Scientist: One phenylalanine stands out on this target: a greasy aromatic ring on a helical surface otherwise crowded with arginines. The target is a nitroreductase family deazaflavin-dependent oxidoreductase from Actinomycetota, and the binder is an 80-residue minibinder. Here are the starting sequences.

Target sequence: MNTTPLRTSAGTRRARSPGHPRTTVKDRLFHLSTALHRRIFRATRGRVLGRAMGMPVAELVTVGRRTGRERGTMLAVPVLDADRVVLVASFGGDDRNPAWFLNLRTNPSARVTVAGSTRRVTARTATGAERAELWSRIVERYAGYARYQQRTERELPIVVLESGRQA
Starting binder, the first template: SKEFLKKMKTYLKEYKDLHKLFKELYDEVKKEKDSDDDGDDDDDDDLDDLKNQMKMQKVTLKELVNFIKKLEKEVEEEEQ

The two are predicted to dock like this:
């Protein structure tokens, strides 16, 4: 499952000011979702979400492709290596690409917070043999990605987030 | 243990309540978009974000229910 849950910036319609009640409610709900997910994951030592959906959750902050403003979203991370955070632009098998992927196509610079650590990253789409290897690992982590691929003719993009440097 | 089972049932209830709140917000945003003739990408992005989160929540709820059922069986066996 590759989902887009959280906005941490003023990502509402431009007619609304920062701090609009709707924006605040959305931000609080997404924050609560992340906190509850983390509590469940920790309490079960990863037994819940660790077998079928036991993927870490990351906050990805991209640059909105039309507004230029930061846009936060919460995503499952099917592959998490020391140097790479791997995401799937599955959108649940929808024919459309999710907004975060489109933002990264326009501006590949992003921030990712996962496992308590925030890093600046650059996004790239995996191709060829790398994509094939990652896809195998992704489906092994959660078979649902294979079902999402069956629902659409587009090849689900696999996005690799890499740090440009060590601090 | 019975205490751990109770804790997990509380998390399930909290997660169900959270899921309902996300659905309510999705409905509100969709209603507002339908009444605005100059919507922007941020409104469409909001709906996409909420929809994706709700899909993830449905999967998490199924996992929680299955985990709790297994835990209930374990507690029952310990009491025999």
């Amino acid at each position: 499952m590759n989902t887009t849950p959280l906005r941490t910036s003023a990502g509402t319609r431009r007619a609304r000011s920062p701090g609009h009640p709707r924006t605040t409610v959305k931000d609080r709900l997404f924050h609560l979702s992340t906190a509850l997910h983390r509590r469940i994951f920790r309490a079960t030592r990863g037994r819940v979400l660790g077998r079928a959906m036991g993927m870490p959750v990351a906050e990805l902050v991209t640059v909105g492709r039309r507004t230029g403003r930061e846009r936060g979203t919460m995503l499952a991370v099917p592959v998490l290596d020391a140097d790479r955070v791997v995401l799937v632009a599955s959108f649940g098998g929808d024919d459309r690409n999710p907004a975060w992927f489109l933002n990264l196509r326009t501006n590949p610079s992003a921030r990712v917070t996962v496992a308590g650590s925030t890093r600046r990253v650059t996004a790239r789409t995996a191709t060829g043999a790398e994509r094939a290897e990652l896809w195998s690992r992704i489906v092994e982590r959660y078979a649902g990605y294979a079902r999402y691929q069956q629902r659409t003719e587009r090849e689900l993009p696999i996005v690799v987030l890499e740090s440009g440097r060590q601090a | 243990s019975k205490e751990f089972l109770k804790k997990m049932k509380t998390y399930l209830k909290e997660y169900k309540d959270l899921h309902k709140l996300f659905k309510e917000l999705y409905d509100e945003v969709k209603k507002e978009k339908d009444s605005d003739d100059d919507g922007d990408d941020d409104d469409d992005d909001d709906l996409d974000d909420l929809k994706n989160q709700m899909k993830m929540q449905k999967v998490t709820l199924k996992e929680l229910v299955n985990f709790i059922k297994k835990l209930e069986k374990e507690v029952e066996e310990e009491e025999q």

Colleague: That phenylalanine is the target's F30. Nearby are L29, S33, L36 and I40, with R22, K26 and R39 supplying positive charge. In the starting model, binder helix 1 lays F22 against F30, while helix 2 brings Q53 to F30 and S33. Every structure and every binding effect we discuss is computed; none has been measured.

Scientist: The first round combines three mutations: E to S at position 28, E to M at position 32, and F to W at position 67. How does the set fare?

Colleague: It is predicted to bind more weakly, so the template stays. On helix 1, E32 makes a salt bridge with the target's R22, and M32 only packs against it. W67, on helix 2, keeps T44 and V48 but loses R47. Position 28 has no lasting contact either way. The lost charge pairing probably contributes, though the pose also shifts and the mutations come together.

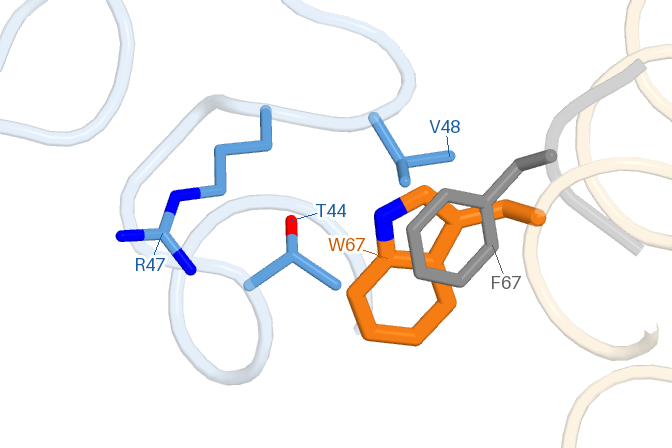
Close-up of F to W at position 67, with the old side chain in gray, the new one in orange and target residues T44, R47 and V48 in blue. Each close-up shows one of several predicted models, with close polar atoms joined by dashes; the description keeps to bonds found in a majority of the models.

Scientist: Next, L to Q at position 18 on helix 1 and D to F at position 46 on helix 2. One adds polarity, the other removes a charge.

Colleague: The pair is predicted to be damaging, and the template is unchanged. D46 has a salt bridge with the target's K26; F46 packs on K26 and R22 without any charge to offer. Q18 gains a hydrogen bond to the backbone of L32 and still packs on the helix. Losing the acid opposite a lysine may outweigh that gain, but the two effects aren't separated.

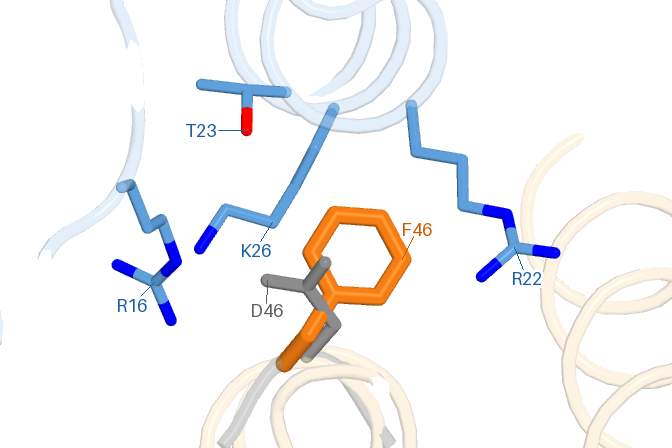
Close-up of D to F at position 46, the old binder laid onto the new pose, with target residues R16, R22, T23 and K26.

Scientist: The following round puts three mutations on helix 2: D to T at position 48, E to L at position 63, and F to W at position 67.

Colleague: Again a predicted loss, and nothing is carried forward. E63 packs on the target's V48 and hydrogen-bonds to the backbone of L49, whereas L63 has no stable partner. T48 gives up D48's packing on F91. W67 keeps all of F67's neighbors here, so its own contacts don't explain the result. The missing polar contact at 63 is a plausible part of it.

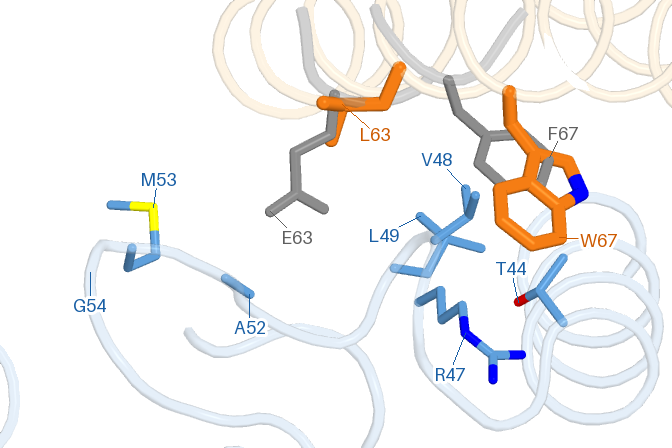
Close-up of F to W at position 67 and E to L at position 63, with target residues T44, R47, V48, L49, A52, M53 and G54.

Scientist: What about E to L at position 28, K to N at position 51, and F to L at position 67?

Colleague: Predicted to bind more weakly, so the starting design remains the template. L28 does find the target's R22, a new contact. Against that, K51 loses its salt bridge with D94 when it becomes N51, and L67 makes only light contact with T44 and V48 where F67 packed firmly. A smaller side chain at 67 probably fills less of that patch, though the share of each mutation is unknown.

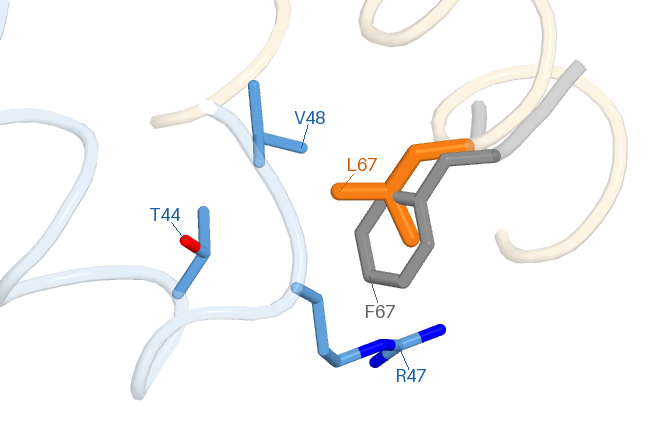
Close-up of F to L at position 67, with target residues T44, R47 and V48.

Scientist: Then three on helix 2: L to V at position 50, Q to E at position 53, and E to D at position 63.

Colleague: Tolerated, by the prediction, with no clear change, and the template stays. E53 keeps both of Q53's contacts, packing on F30 and hydrogen-bonding to S33. V50 packs on F30 too. D63 loses the hydrogen bond to the L49 backbone, perhaps because it is shorter than glutamate. Those small gains and losses may roughly cancel.

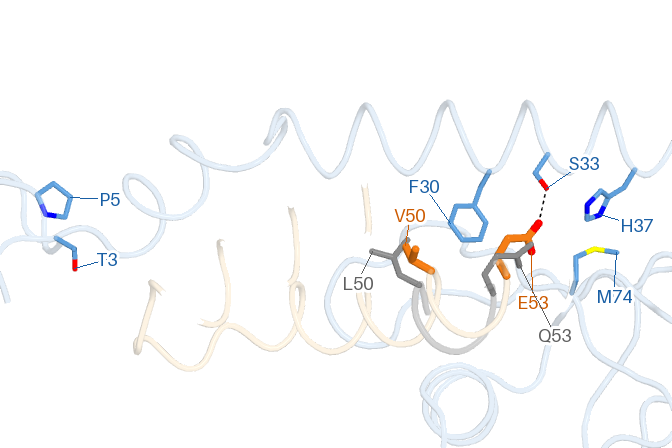
Close-up of Q to E at position 53 and L to V at position 50, with target residues T3, P5, F30, S33, H37 and M74.

Scientist: Now L to H at position 25, near the end of helix 1, with T to Q at position 60 on helix 2. Both side chains become more polar.

Colleague: This pair is predicted to be advantageous, and both mutations enter the template. L25 packs on the target's R22, K26 and L29. H25 keeps those neighbors, adds V25, and hydrogen-bonds to the backbone of R22. Q60 still packs on L49, as T60 did. The added polar contact at 25 may help, but the pose shifts and no variant tests either mutation alone.

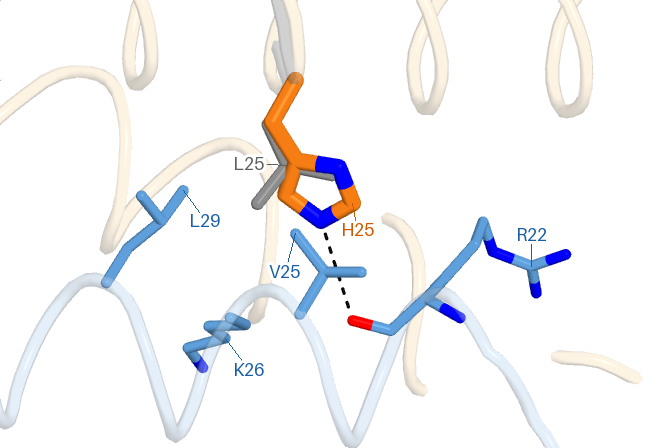
Close-up of L to H at position 25, the old binder laid onto the new pose, with target residues R22, V25, K26 and L29.

Scientist: On that new template, the next round has F to M at position 22, D to W at position 42, and N to M at position 52. Does F30 miss the aromatic ring?

Colleague: Not noticeably: the set is predicted to be tolerated, with the template kept. M22 still packs on the target's L29 and F30 but lets go of S33. W42 only grazes R13, R14 and R16, much as D42 lightly touched A15 and R16. M52 gains packing on L6 and M53. Methionine is also large and hydrophobic, which may be why it can stand in at 22 here.

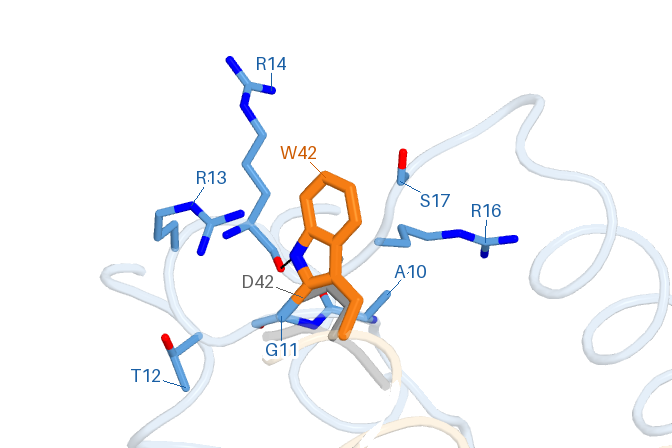
Close-up of D to W at position 42, with target residues A10, G11, T12, R13, R14, R16 and S17.

Scientist: And L to N at position 18, D to E at position 40, and L to E at position 50?

Colleague: No clear change is predicted, so none of them is adopted. N18 holds on to S33 but loses L32, as a smaller, polar side chain might. E50 packs on the target's K26, and E40 comes near R13. Elsewhere D45 gains salt bridges with R65 and R66 while D46 loses its one with R16. With the pose shifting as well, this looks like a trade.

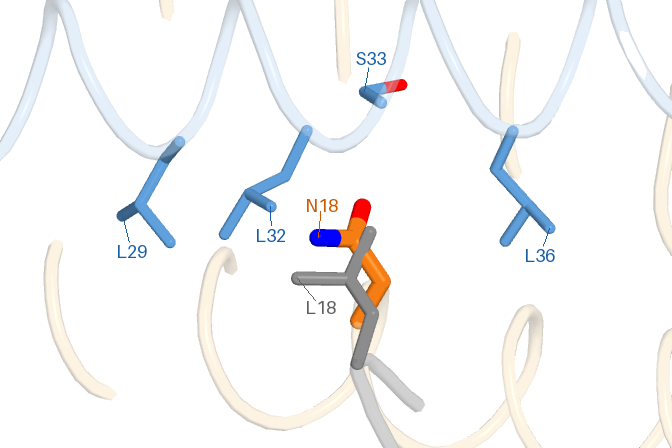
Close-up of L to N at position 18, with target residues L29, L32, S33 and L36.

Scientist: Next come Y to L at position 11, in the middle of helix 1, and D to E at position 42.

Colleague: Tolerated in the prediction; the template doesn't move. Y11 packs on the target's L36, R39 and I40, and L11 keeps the last two. E42 has the same light touch on A15 and R16 as D42, and the same charge. A hydrophobic side chain, even without a ring, seems enough at 11.

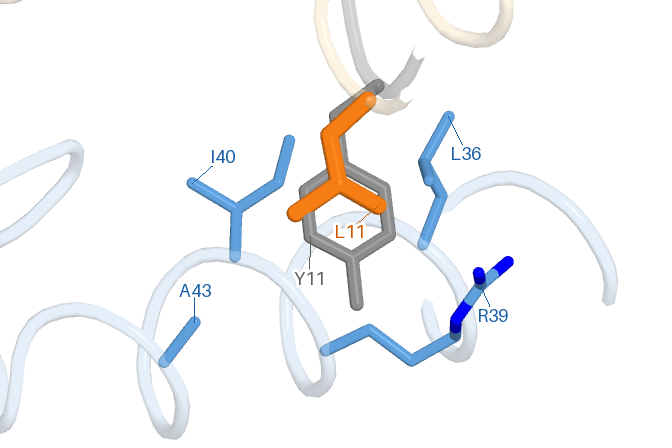
Close-up of Y to L at position 11, with target residues L36, R39, I40 and A43.

Scientist: Position 11 again, now Y to F, together with F to G at position 22 and L to Q at position 64.

Colleague: A large predicted loss, and the template stands. The model no longer places the binder reliably, so the new contacts can't be read. In the template, F22 packs on L29, F30 and S33, and L64 packs on I40. Glycine has no side chain to cover F30, and glutamine is polar against a hydrophobic neighbor, so losing both anchors is a likely cause. The set doesn't isolate F11.

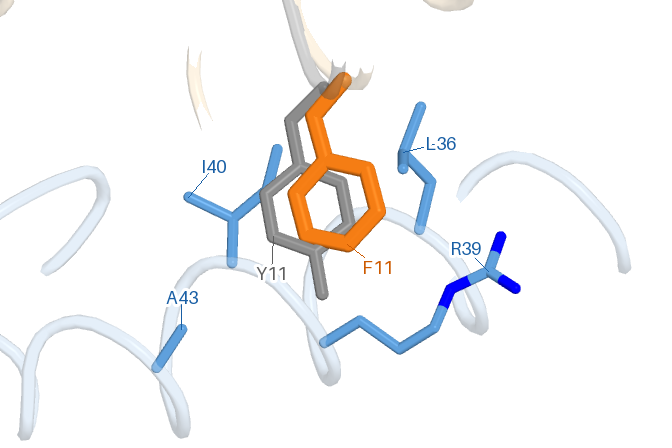
Close-up of Y to F at position 11, the variant laid onto the earlier design's pose, with target residues L36, R39, I40 and A43.

Scientist: A third version of that position: Y to H at position 11, with F to L at position 67.

Colleague: Predicted to bind more weakly, so both are dropped. H11 still packs on the target's R39 and I40, but L67 again makes only slight contact, this time with T44 and R47. M8 also loses T44. Weaker packing around T44 may matter more than the new salt bridges D41 and D45 make with R66 and R65, although the shifted pose clouds that.

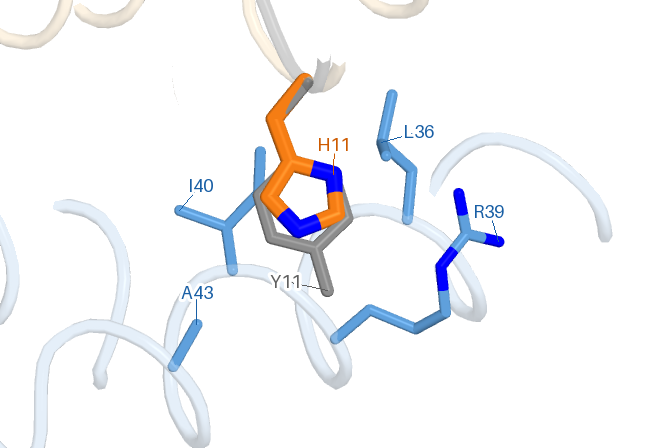
Close-up of Y to H at position 11, the old binder laid onto the new pose, with target residues L36, R39, I40 and A43.

Scientist: Then D to Y at position 45, M to I at position 56, and L to I at position 61, all on helix 2. The first gives up an acid near arginines.

Colleague: Even so, a predicted gain, and all three join the template. D45 was only brushing the target's R151; Y45 packs on both R13 and R151. I56 keeps M56's packing on M53, and position 61 doesn't touch the target before or after. The larger aromatic surface at 45 is the most visible change, but it isn't tested alone.

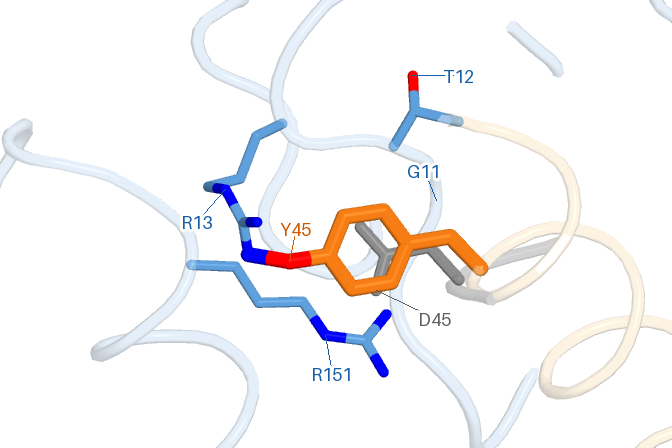
Close-up of D to Y at position 45, with target residues G11, T12, R13 and R151.

Scientist: From that template: Y to L at position 11, L to A at position 21, and F to Y at position 67.

Colleague: The set is predicted to be tolerated, without improving on the template. L11 keeps I40 but not R39. A21 barely reaches the target's L29, which L21 packed on, as expected for a smaller side chain. Y67 retains T44 and V48. The remaining hydrophobic contacts seem to absorb the thinning at 21.

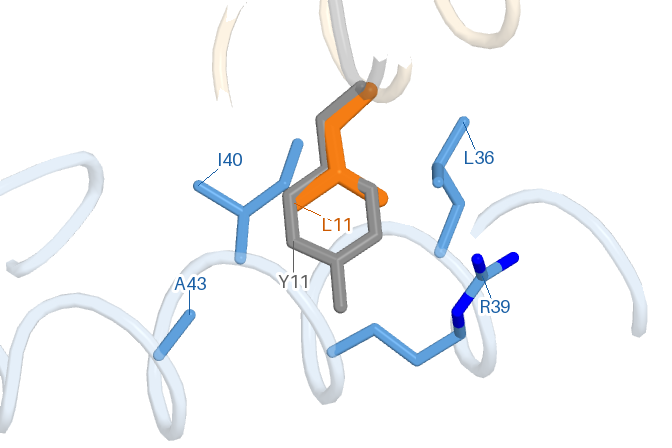
Close-up of Y to L at position 11, with target residues L36, R39, I40 and A43.

Scientist: How about D to W at position 43 and L to K at position 64?

Colleague: Severely damaging, by the prediction, so the template holds. D43 bridges the target's R16 and R22; W43 packs on R71 instead, in a different pose. L64 packed on I40, and K64 finds no stable contact. Removing an acid and adding a lysine both run against a positively charged surface, a likely reason for the large loss.

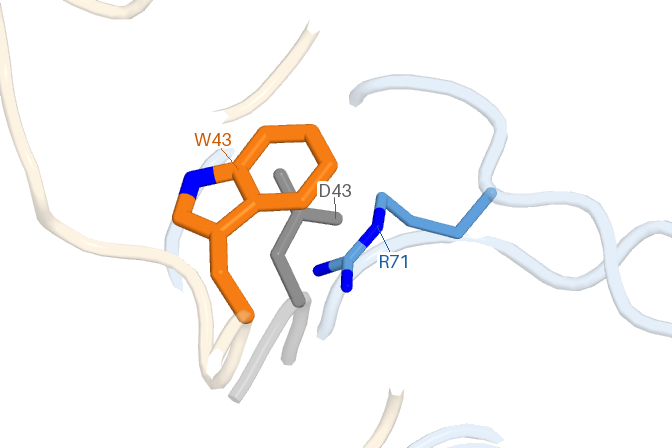
Close-up of D to W at position 43, the old binder laid onto the new pose, with target residue R71.

Scientist: Next, F to M at position 22 returns, with D to Q at position 48 and Q to D at position 60.

Colleague: It is predicted to bind more weakly this time, and the template stays. M22 again keeps L29 and F30 without S33. In this template D48 has a salt bridge with the target's R151, which uncharged Q48 loses; D49 loses its own bridge to R151 as well. D60 still packs on L49. The missing charge pairs are a reasonable suspect, since M22 was tolerated in other company.

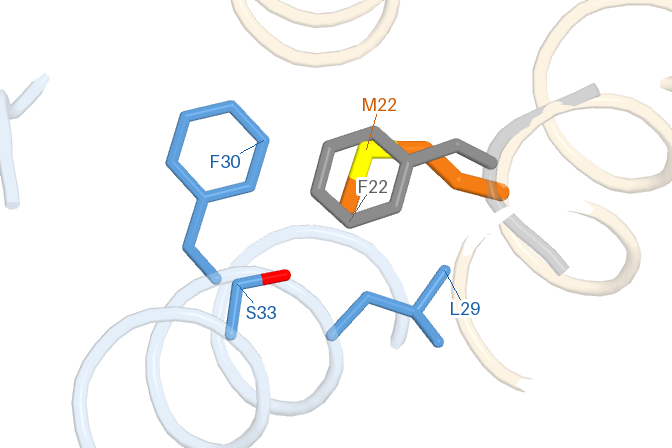
Close-up of F to M at position 22, with target residues L29, F30 and S33.

Scientist: And Y to F at position 15, E to K at position 32, and D to S at position 49?

Colleague: A predicted loss, with nothing carried forward. F15 actually gains packing, adding I40 and L49 to L36. But K32 places a positive charge near the target's R22, where E32 had a salt bridge, and S49 loses D49's bridges to K26 and R151. Two lost charge pairs probably outweigh the extra packing.

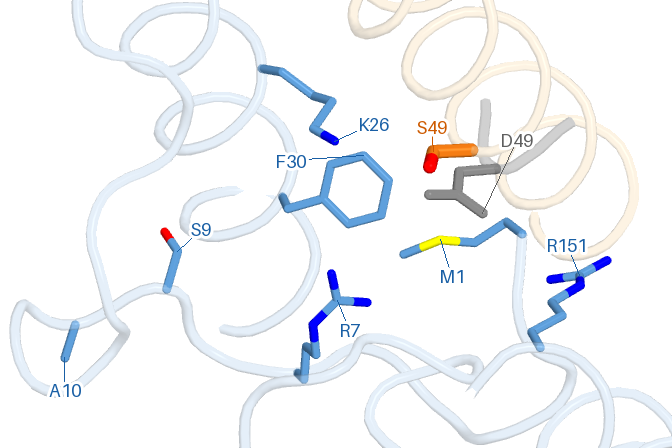
Close-up of D to S at position 49, with target residues M1, R7, S9, A10, K26, F30 and R151.

Scientist: Now Y to L at position 11, D to E at position 48, and N to T at position 52.

Colleague: This set is predicted to be advantageous, and all three mutations enter the template. E48 keeps the salt bridge with the target's R151 and adds one with R147, perhaps helped by its longer side chain. L11 still packs on I40, and T52 lightly touches Y142. E32 also adds packing on R22. The extra charge pair is the clearest gain, though the mutations aren't separated.

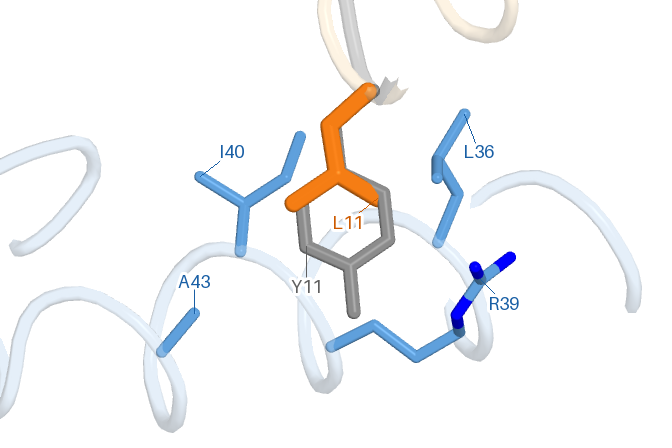
Close-up of Y to L at position 11, with target residues L36, R39, I40 and A43.

Scientist: So which design comes out on top?

Colleague: This last template is the overall best, predicted to bind far more tightly than the starting design.

Final binder: SKEFLKKMKTLLKEYKDLHKLFKEHYDEVKKEKDSDDDGDDDDDYDLEDLKTQMKIQKVQIKELVNFIKKLEKEVEEEEQ

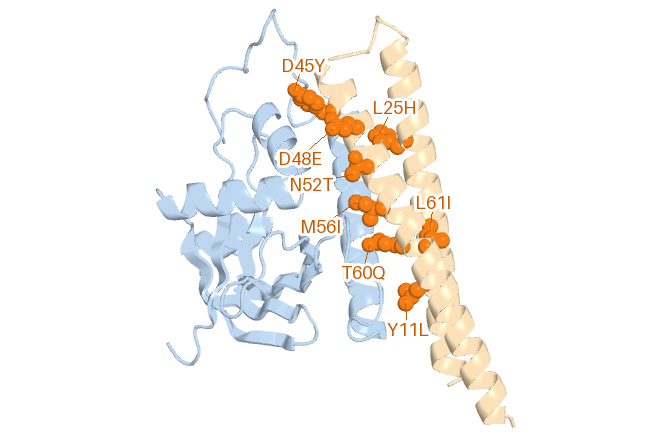
The whole final complex, with the target in pale blue, the binder in pale orange and the side chains that differ from the start as orange spheres.

Scientist: What does this target want from a binder?

Colleague: The predictions favor two things together. Helix 1 should offer a hydrophobic face: L18, L21 and F22 over the target's L29, L32, F30 and S33, with L11 near I40. Position 22 seems to want a large hydrophobic side chain; methionine has mixed results, and glycine appears only in a severe loss. At 11, leucine serves without a ring.

Scientist: And helix 2?

Colleague: It should carry acids toward the arginines and K26: D43, D46, E48 and D49, joined by E32 from helix 1. Every replacement that removed the charge at those positions sits in a losing set. Not every acid is essential, since tryptophan is tolerated at 42 and tyrosine at 45 is part of a gain. L64 and F67 complete the packing, near I40 and around T44 and V48. Tyrosine is tolerated at 67, while leucine and tryptophan appear only in losing sets.

Scientist: What should a designer avoid?

Colleague: The predictions advise against lysine facing the arginines, polar side chains at 64, and loss of the acids that pair with R16, R22, K26 and R151. H25 and Q60 arrive together in a gain, so their separate value remains open. Most of these lessons come from combined mutations, which makes them good starting guesses rather than settled rules.